# Nanobody design against an Enterobacterales acyl carrier protein

The target was acyl carrier protein from Enterobacterales.

Target sequence: MVDKIEARIFELVAPYNGRSWLTFKKPILTGDSSLNHTMKMDEQEAMDLLDEIFTEFHLEHDALDFSTYFPGSKTQSKPLTINMLIESAKAGRWLY

Starting nanobody, numbered sequentially along the chain: EVQLVESGGGLVQPGGSLRLSCAASGVDVSNYGMGWFRQAPGKGREFVATHVIDGGGGRTNYADSVKGRFTISRDNAGNSVYLQMNSLRAEDTAVYYCLFFRLYNGRFRESDEYWGQGTQVTVSS

Here is the predicted structure of the unmutated complex.
């Protein structure tokens, strides 16, 4: 049986999986893939996707500290993985 | 509304040259990559060349099959990209499409790419 929440999260993420301008290829996404490091989404893309996911799965938008994953400076950022989104959606609240 | 207008295609003998042009309107291309793809009959669309602006200057990339023969250039003031094609071969026969794509950290999505209608290049003796 396919996990419906997992499948839906991947469906919502897929349009943001961009192609490299050098190779014209996309990464193959898994649960370990991250929005910020693997997919290299910019802040606006990530905000749009997170808003869509949090709205659909009824997660509290202010529970996620965006600057932890997308700091405005060149500081090191924590990966925001697809598994984190899946597990939080299953739990009905942001877990991280 | 974004519009791309391609020109410069035609019929040429092997060893000849053509210069393709593509002008964009309805978009500010300052943050866009520009490039050329081609499609021969019965084949998929093949990468030819790209030009992107990366902070301090332009960067280019070419398919191995055209390297040394084709040169991409950009006119930022005119929102245009060019492809100078020299030493043309029969294998270069294809419809050539220009492409503009908006970059996000070196990547672009399908929703942020714009394609021209194509211009035919035929290399035949």

Every structure and effect described here was predicted computationally, and nothing was measured in a laboratory.

## CDR2 and CDR3 around target Trp21

The first variant made the mutation R59Y in CDR2, where the binder's arginine lay against target Trp21. The change was predicted to be neutral, and the starting sequence remained the working design. Tyrosine rested on the same tryptophan, suggesting that the contact did not need a positive charge.

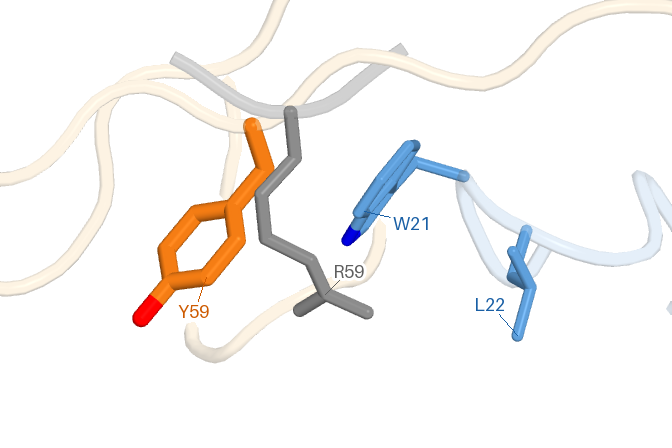
R59Y near target Trp21 and Leu22, with the old side chain in gray, the new one in orange and target residues in blue. Only one of the repeated predictions is pictured each time, with dashes for its possible hydrogen bonds; the description keeps to bonds found in a majority of the models.

L103V shortened a CDR3 leucine that also touched target Trp21. Predicted affinity was much lower, and no reliable bound structure emerged. Valine is hydrophobic too, but with the neighboring side chains as they then were, it may have fitted the indole ring less well.

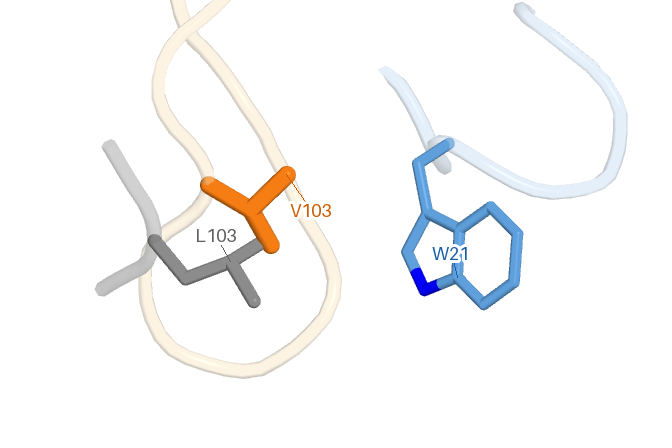
L103V beside target Trp21.

## CDR3 along target Arg19, Trp21 and Phe24

Binder Phe108 formed a backbone-to-backbone hydrogen bond with target Arg19, while its ring lay against target Arg19, Trp21 and Phe24. The mutation F108Q was predicted to impair binding severely, leaving the nanobody without a well-defined position. Glutamine can make the same backbone bond, so the likelier cost was putting a flexible, polar side chain between aromatic rings.

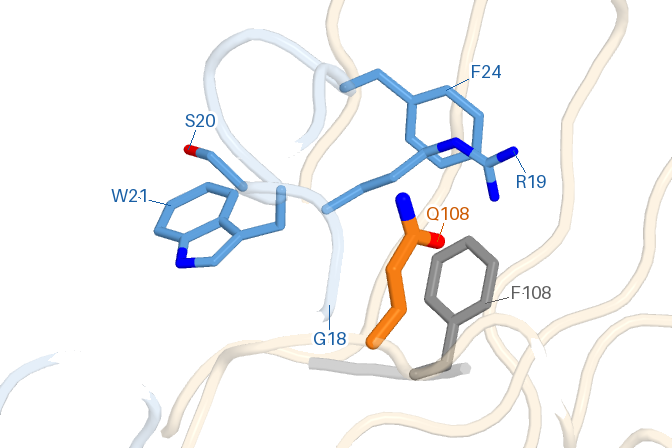
F108Q with target Arg19, Trp21 and Phe24.

The next variant combined L103V with F108Y, altering two binder residues that both contacted target Trp21. Predicted binding was sharply reduced, and the complex could not be modelled with confidence. Because L103V had done the same alone, this said little about tyrosine at 108.

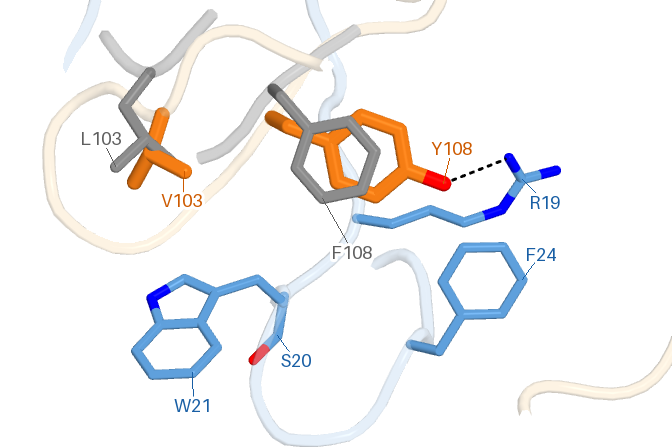
F108Y and L103V near target Arg19, Trp21 and Phe24.

F108Y was then paired with T50S, which removed a methyl group from a CDR2 threonine touching target Trp21 and Phe24. The pair was predicted to be strongly deleterious and gave no dependable complex. Both mutations made the surface facing those rings slightly more polar, but their effects could not be separated.

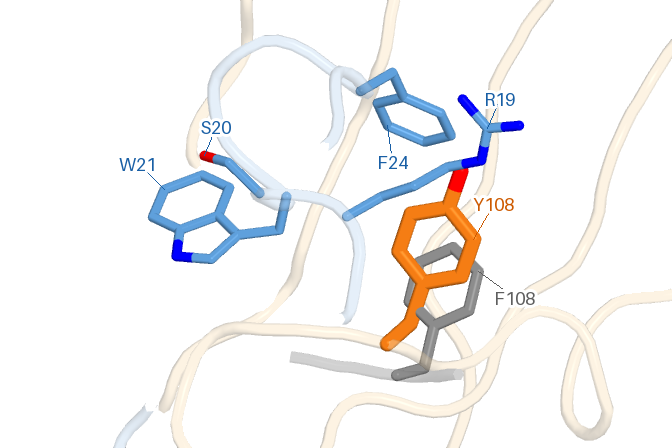
F108Y beside target Arg19, Trp21 and Phe24.

V52E replaced a CDR2 valine that sat against target Trp21. Predicted affinity fell steeply, with no convincing binding mode. A carboxylate pressed against the indole would probably give up water without gaining a charged partner.

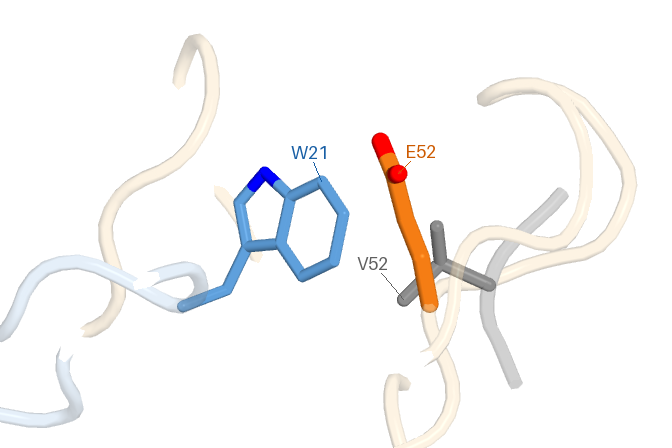
V52E next to target Trp21.

F108L exchanged the binder ring lying among target Arg19, Trp21 and Phe24 for an aliphatic side chain. It was predicted to weaken binding greatly, and the nanobody's placement became uncertain. Together with the glutamine result, this suggested that hydrophobicity was insufficient and that the site favored a large, flat ring.

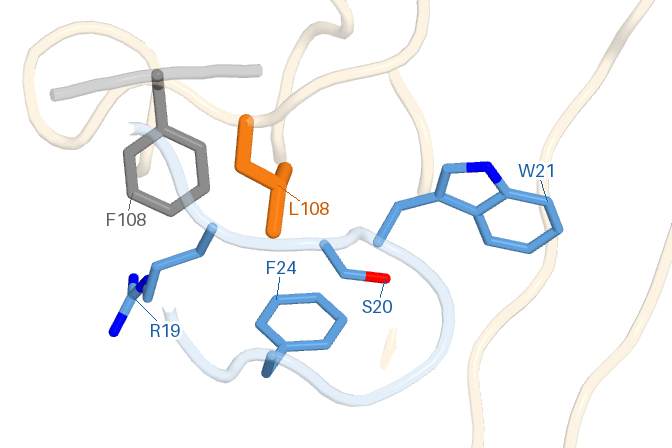
F108L among target Arg19, Trp21 and Phe24.

Another variant joined F108Y, at the same ring, to E110D, which shortened a CDR3 glutamate salt-bridged to target Arg19. Predicted binding was improved, and this became the working design. Binder Asp110 now paired with both Arg19 and Lys26 of the target. Binder Tyr108 kept the backbone bond and the packing on target Arg19 and Phe24, though it lost contact with Trp21 in this model. Framework Asn61 also gave up its hydrogen bond to the target Leu22 backbone. The added salt bridge was a plausible source of the gain, but neither mutation was tested alone.

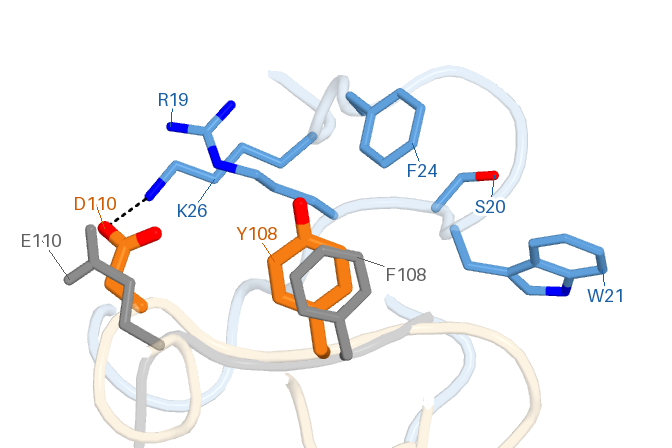
F108Y and E110D with target Arg19, Trp21, Phe24 and Lys26.

## The pocket for target Trp21 and the CDR3 tip

T50S, F101A and L103V together shrank three binder side chains that touched target Trp21, the threonine also reaching target Phe24. The combination was predicted to be beneficial, and all three were carried forward. Each smaller residue still contacted the tryptophan, although Ser50 no longer reached Phe24. Elsewhere in the binder, Leu99 gained packing on target Trp21 and Arg107 on target Arg19, while Arg59 lost its contact.

Removing bulk may have let the indole settle differently into the pocket. T50S and L103V had both appeared in variants with much lower predicted affinity, so their effects seemed to depend on the surroundings, which now included Ala101 and Asp110. No single mutation could be credited.

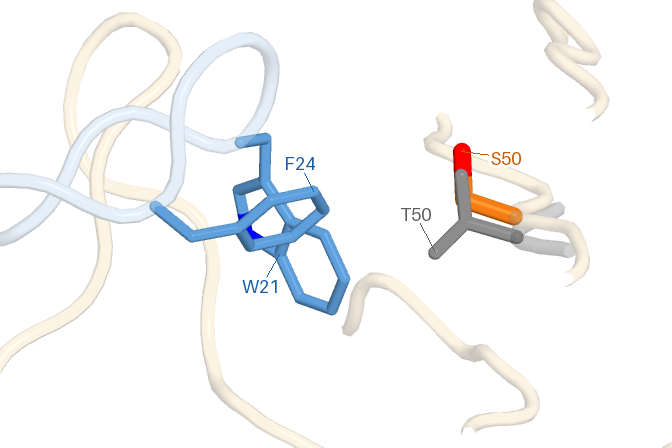
T50S beside target Trp21 and Phe24.

At the tip of CDR3, N105Y replaced an asparagine hydrogen-bonded to the backbone of target Lys40. Predicted affinity was far lower than for the working design, and no trustworthy complex was obtained. Tyrosine probably could not reproduce the short amide's bonding geometry, and its bulk may have disturbed the turn.

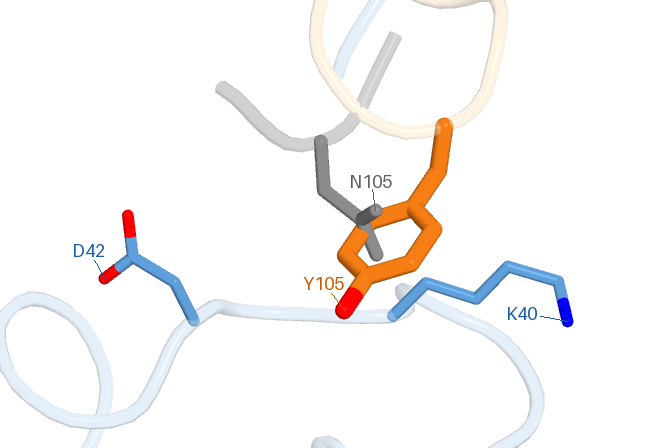
N105Y near target Lys40 and Asp42.

L99V and R102Y altered a binder leucine that leaned on target Trp21 and an arginine that only grazed it. Together they were predicted to impair binding heavily, with no settled arrangement of the two proteins. Valine may have left a gap under the indole, or tyrosine may have reshaped CDR3.

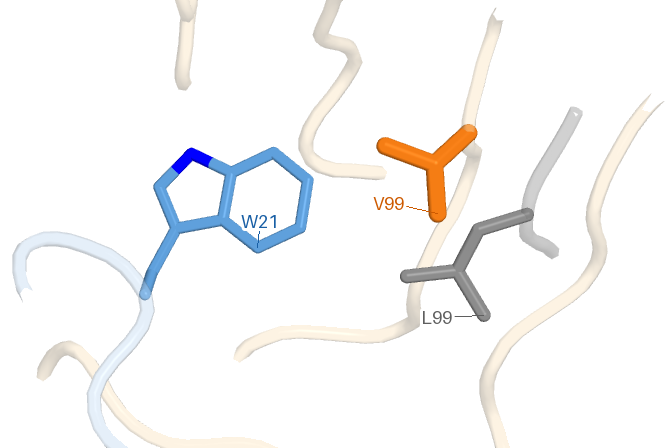
L99V next to target Trp21.

S50N and V103P changed two binder residues lining the pocket for target Trp21. Predicted binding dropped markedly, and the bound structure was unreliable. Asparagine brought a larger polar group to the ring, while proline removed a backbone NH and constrained the loop. Either could have spoiled the fit.

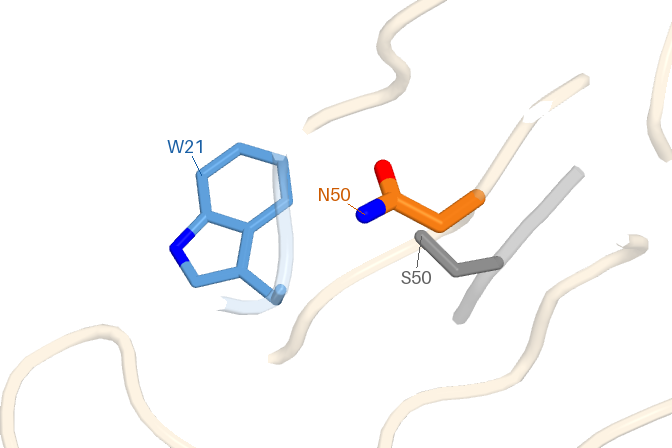
S50N against target Trp21.

R59N replaced a binder arginine that by then had no consistent contact with the target. Predicted binding was essentially unchanged, and the working design kept its arginine. Asparagine made no lasting contact either, as might be expected of a short polar residue at the rim.

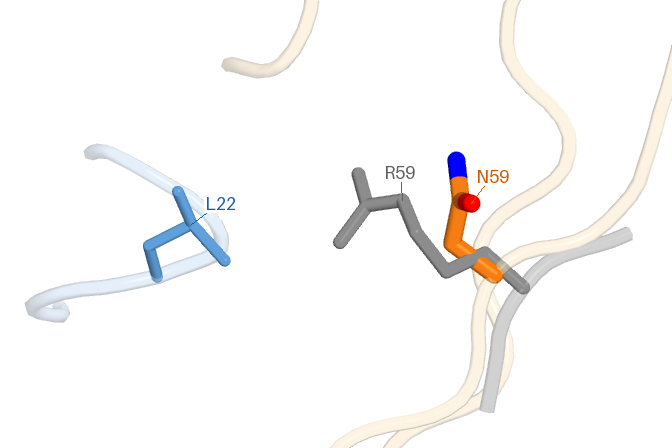
R59N near target Leu22.

## The polar contacts of CDR3 and the pocket rim

R107L and Y108I changed two adjacent CDR3 residues. In the working design, Arg107 hydrogen-bonded to the backbone of target Tyr16, Met39 and Lys40, lay against Arg19 and Lys40, and formed a salt bridge with Glu45. Binder Tyr108 held the backbone bond to target Arg19 and packed against Arg19, Phe24 and, once again, Trp21. The variant was predicted to be highly deleterious and yielded no credible complex. Leucine could replace none of the guanidinium's polar bonds and isoleucine removed the ring, so either loss might have been enough.

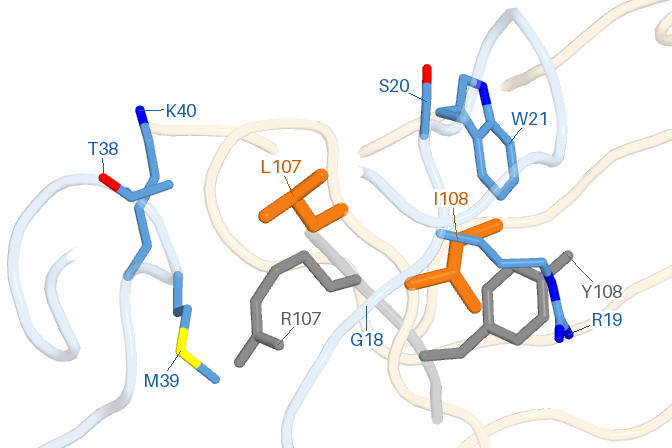
R107L and Y108I with target Arg19, Trp21, Met39 and Lys40.

R59Y was tried again, now in a design where binder Arg59 lacked a stable target contact. Predicted affinity was higher, and the tyrosine joined the working design. It only brushed target Trp21 and Leu22, so the contacts did not clearly explain the gain. The same mutation had been predicted to be neutral in the starting sequence, which pointed to a dependence on the intervening changes.

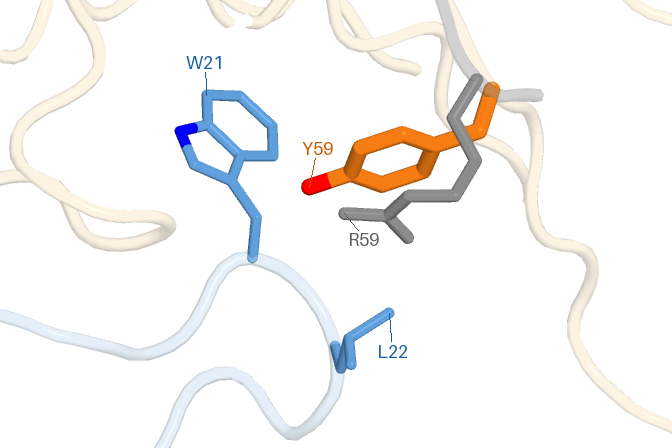
R59Y beside target Trp21 and Leu22.

G33T added a side chain to a CDR1 glycine that skimmed target Trp21. It came with R109M, which replaced a CDR3 arginine that packed against target Tyr16 and Glu45 and formed a salt bridge with the latter. Predicted binding was greatly reduced, although a complex was still modelled. Binder Thr33 touched the tryptophan, and Met109 kept the arginine's packing but lost the salt bridge. Binder Tyr104 shifted from target Glu45 to Asp42. The missing charge pair was a likely cause, though threonine may also have crowded the pocket.

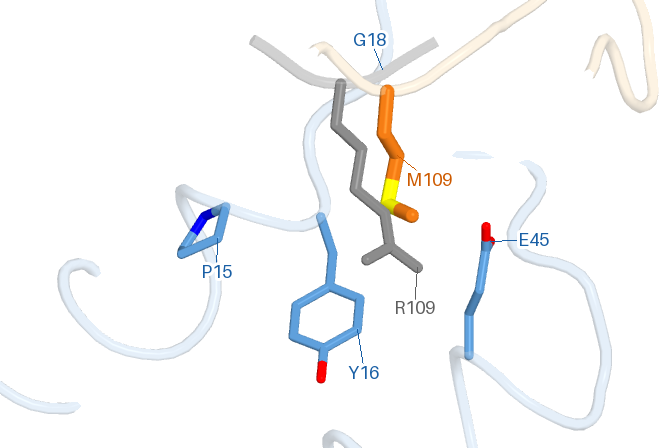
R109M with target Tyr16 and Glu45.

Y104F, R109N and D110F changed three CDR3 residues facing charged groups. Tyr104 had rested on target Glu45, Arg109 had paired with that glutamate and touched target Tyr16, and Asp110 had bridged target Arg19 and Lys26. Predicted affinity was much lower, with no confidently placed nanobody. Losing the salt bridges at both 109 and 110 probably mattered more than losing the tyrosine hydroxyl, but the variant could not distinguish these effects.

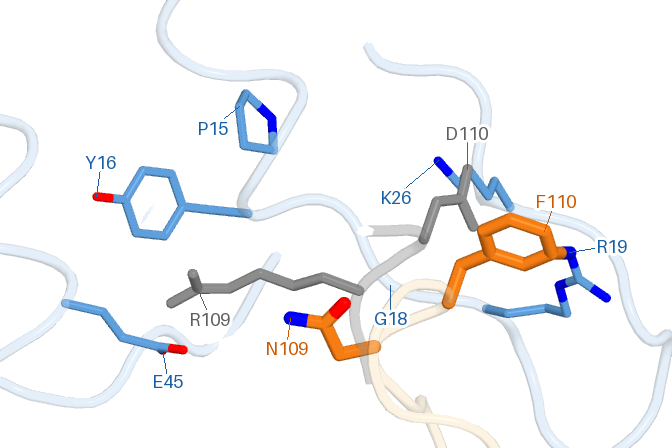
R109N and D110F near target Tyr16, Arg19, Lys26 and Glu45.

V103F, N105R and G106R enlarged three residues around the CDR3 tip. Val103 had touched target Trp21, Asn105 had bonded to the target Lys40 backbone, and Gly106 had made a backbone-to-backbone hydrogen bond with Trp21. The set was predicted to impair binding severely, and no reliable structure resulted. The added bulk may have distorted the turn, and the new positive charges may have been unwelcome near target Arg19 and Lys40.

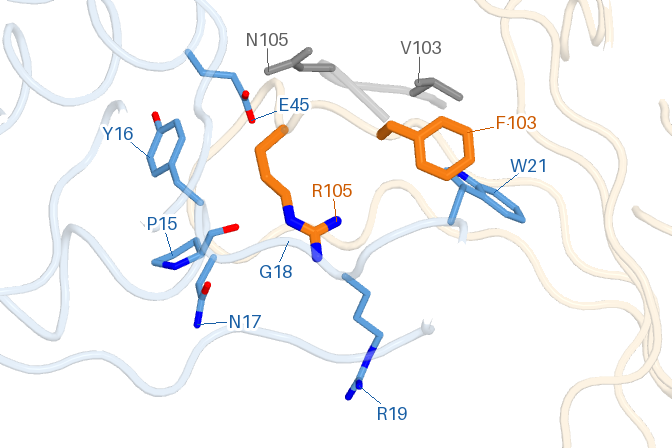
N105R and V103F laid onto the earlier design's pose, with target Tyr16, Arg19, Trp21 and Glu45.

A101Y placed a ring where the binder's alanine made only glancing contact with target Trp21. It was predicted to be strongly deleterious, leaving the binding mode unresolved. Phenylalanine had been accommodated here in the starting design, so rings were not excluded in general. The rearranged pocket may have run out of room, or the hydroxyl may have been poorly placed.

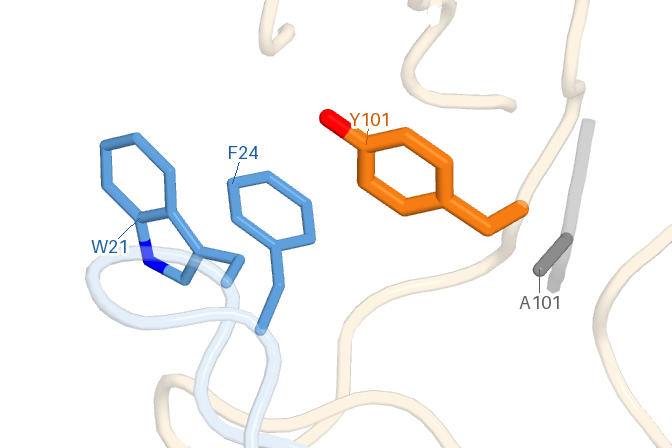
A101Y near target Trp21 and Phe24.

## What the target favored

The best design carried T50S, R59Y, F101A, L103V, F108Y and E110D. Its interface was modelled with confidence, and its predicted affinity was far higher than that of the starting nanobody.

Final sequence: EVQLVESGGGLVQPGGSLRLSCAASGVDVSNYGMGWFRQAPGKGREFVASHVIDGGGGYTNYADSVKGRFTISRDNAGNSVYLQMNSLRAEDTAVYYCLFARVYNGRYRDSDEYWGQGTQVTVSS

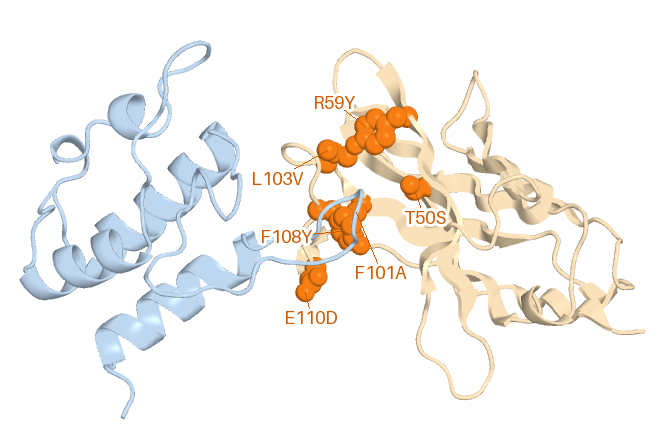
The whole final complex, with the target in pale blue, the binder in pale orange and side chains that differ from the start as orange spheres.

The predictions favored a close-fitting, uncharged pocket for target Trp21, lined by binder Ser50, Val52, Leu99 and Val103, with a small Ala101 alongside. The smaller residues at 50, 101 and 103 were supported only as a set. Target Phe24 lay against framework Phe37 and Phe47, which were never varied, and against binder position 108, where only aromatic residues preserved the modelled complex. Tyrosine at binder position 59 helped in the remodelled design, despite little contact.

Around that core, the predictions favored complementary charges and an intact CDR3 turn. Binder Arg107 and Arg109 met target Glu45, with Tyr104 packed alongside, while binder Asp110 met target Arg19 and Lys26. Binder Asn105 and Arg107 bonded to the target backbone through their contacts around Lys40, and the main chain of binder Gly106 and Tyr108 paired with that of target Trp21 and Arg19. Much of the evidence for these polar positions came from combined mutations.

The changes to avoid, on these predictions, were a negative charge at binder position 52, renewed bulk in the trimmed pocket, large residues at 105 and 106, a non-aromatic side chain at 108, and removal of the charges at 107, 109 and 110.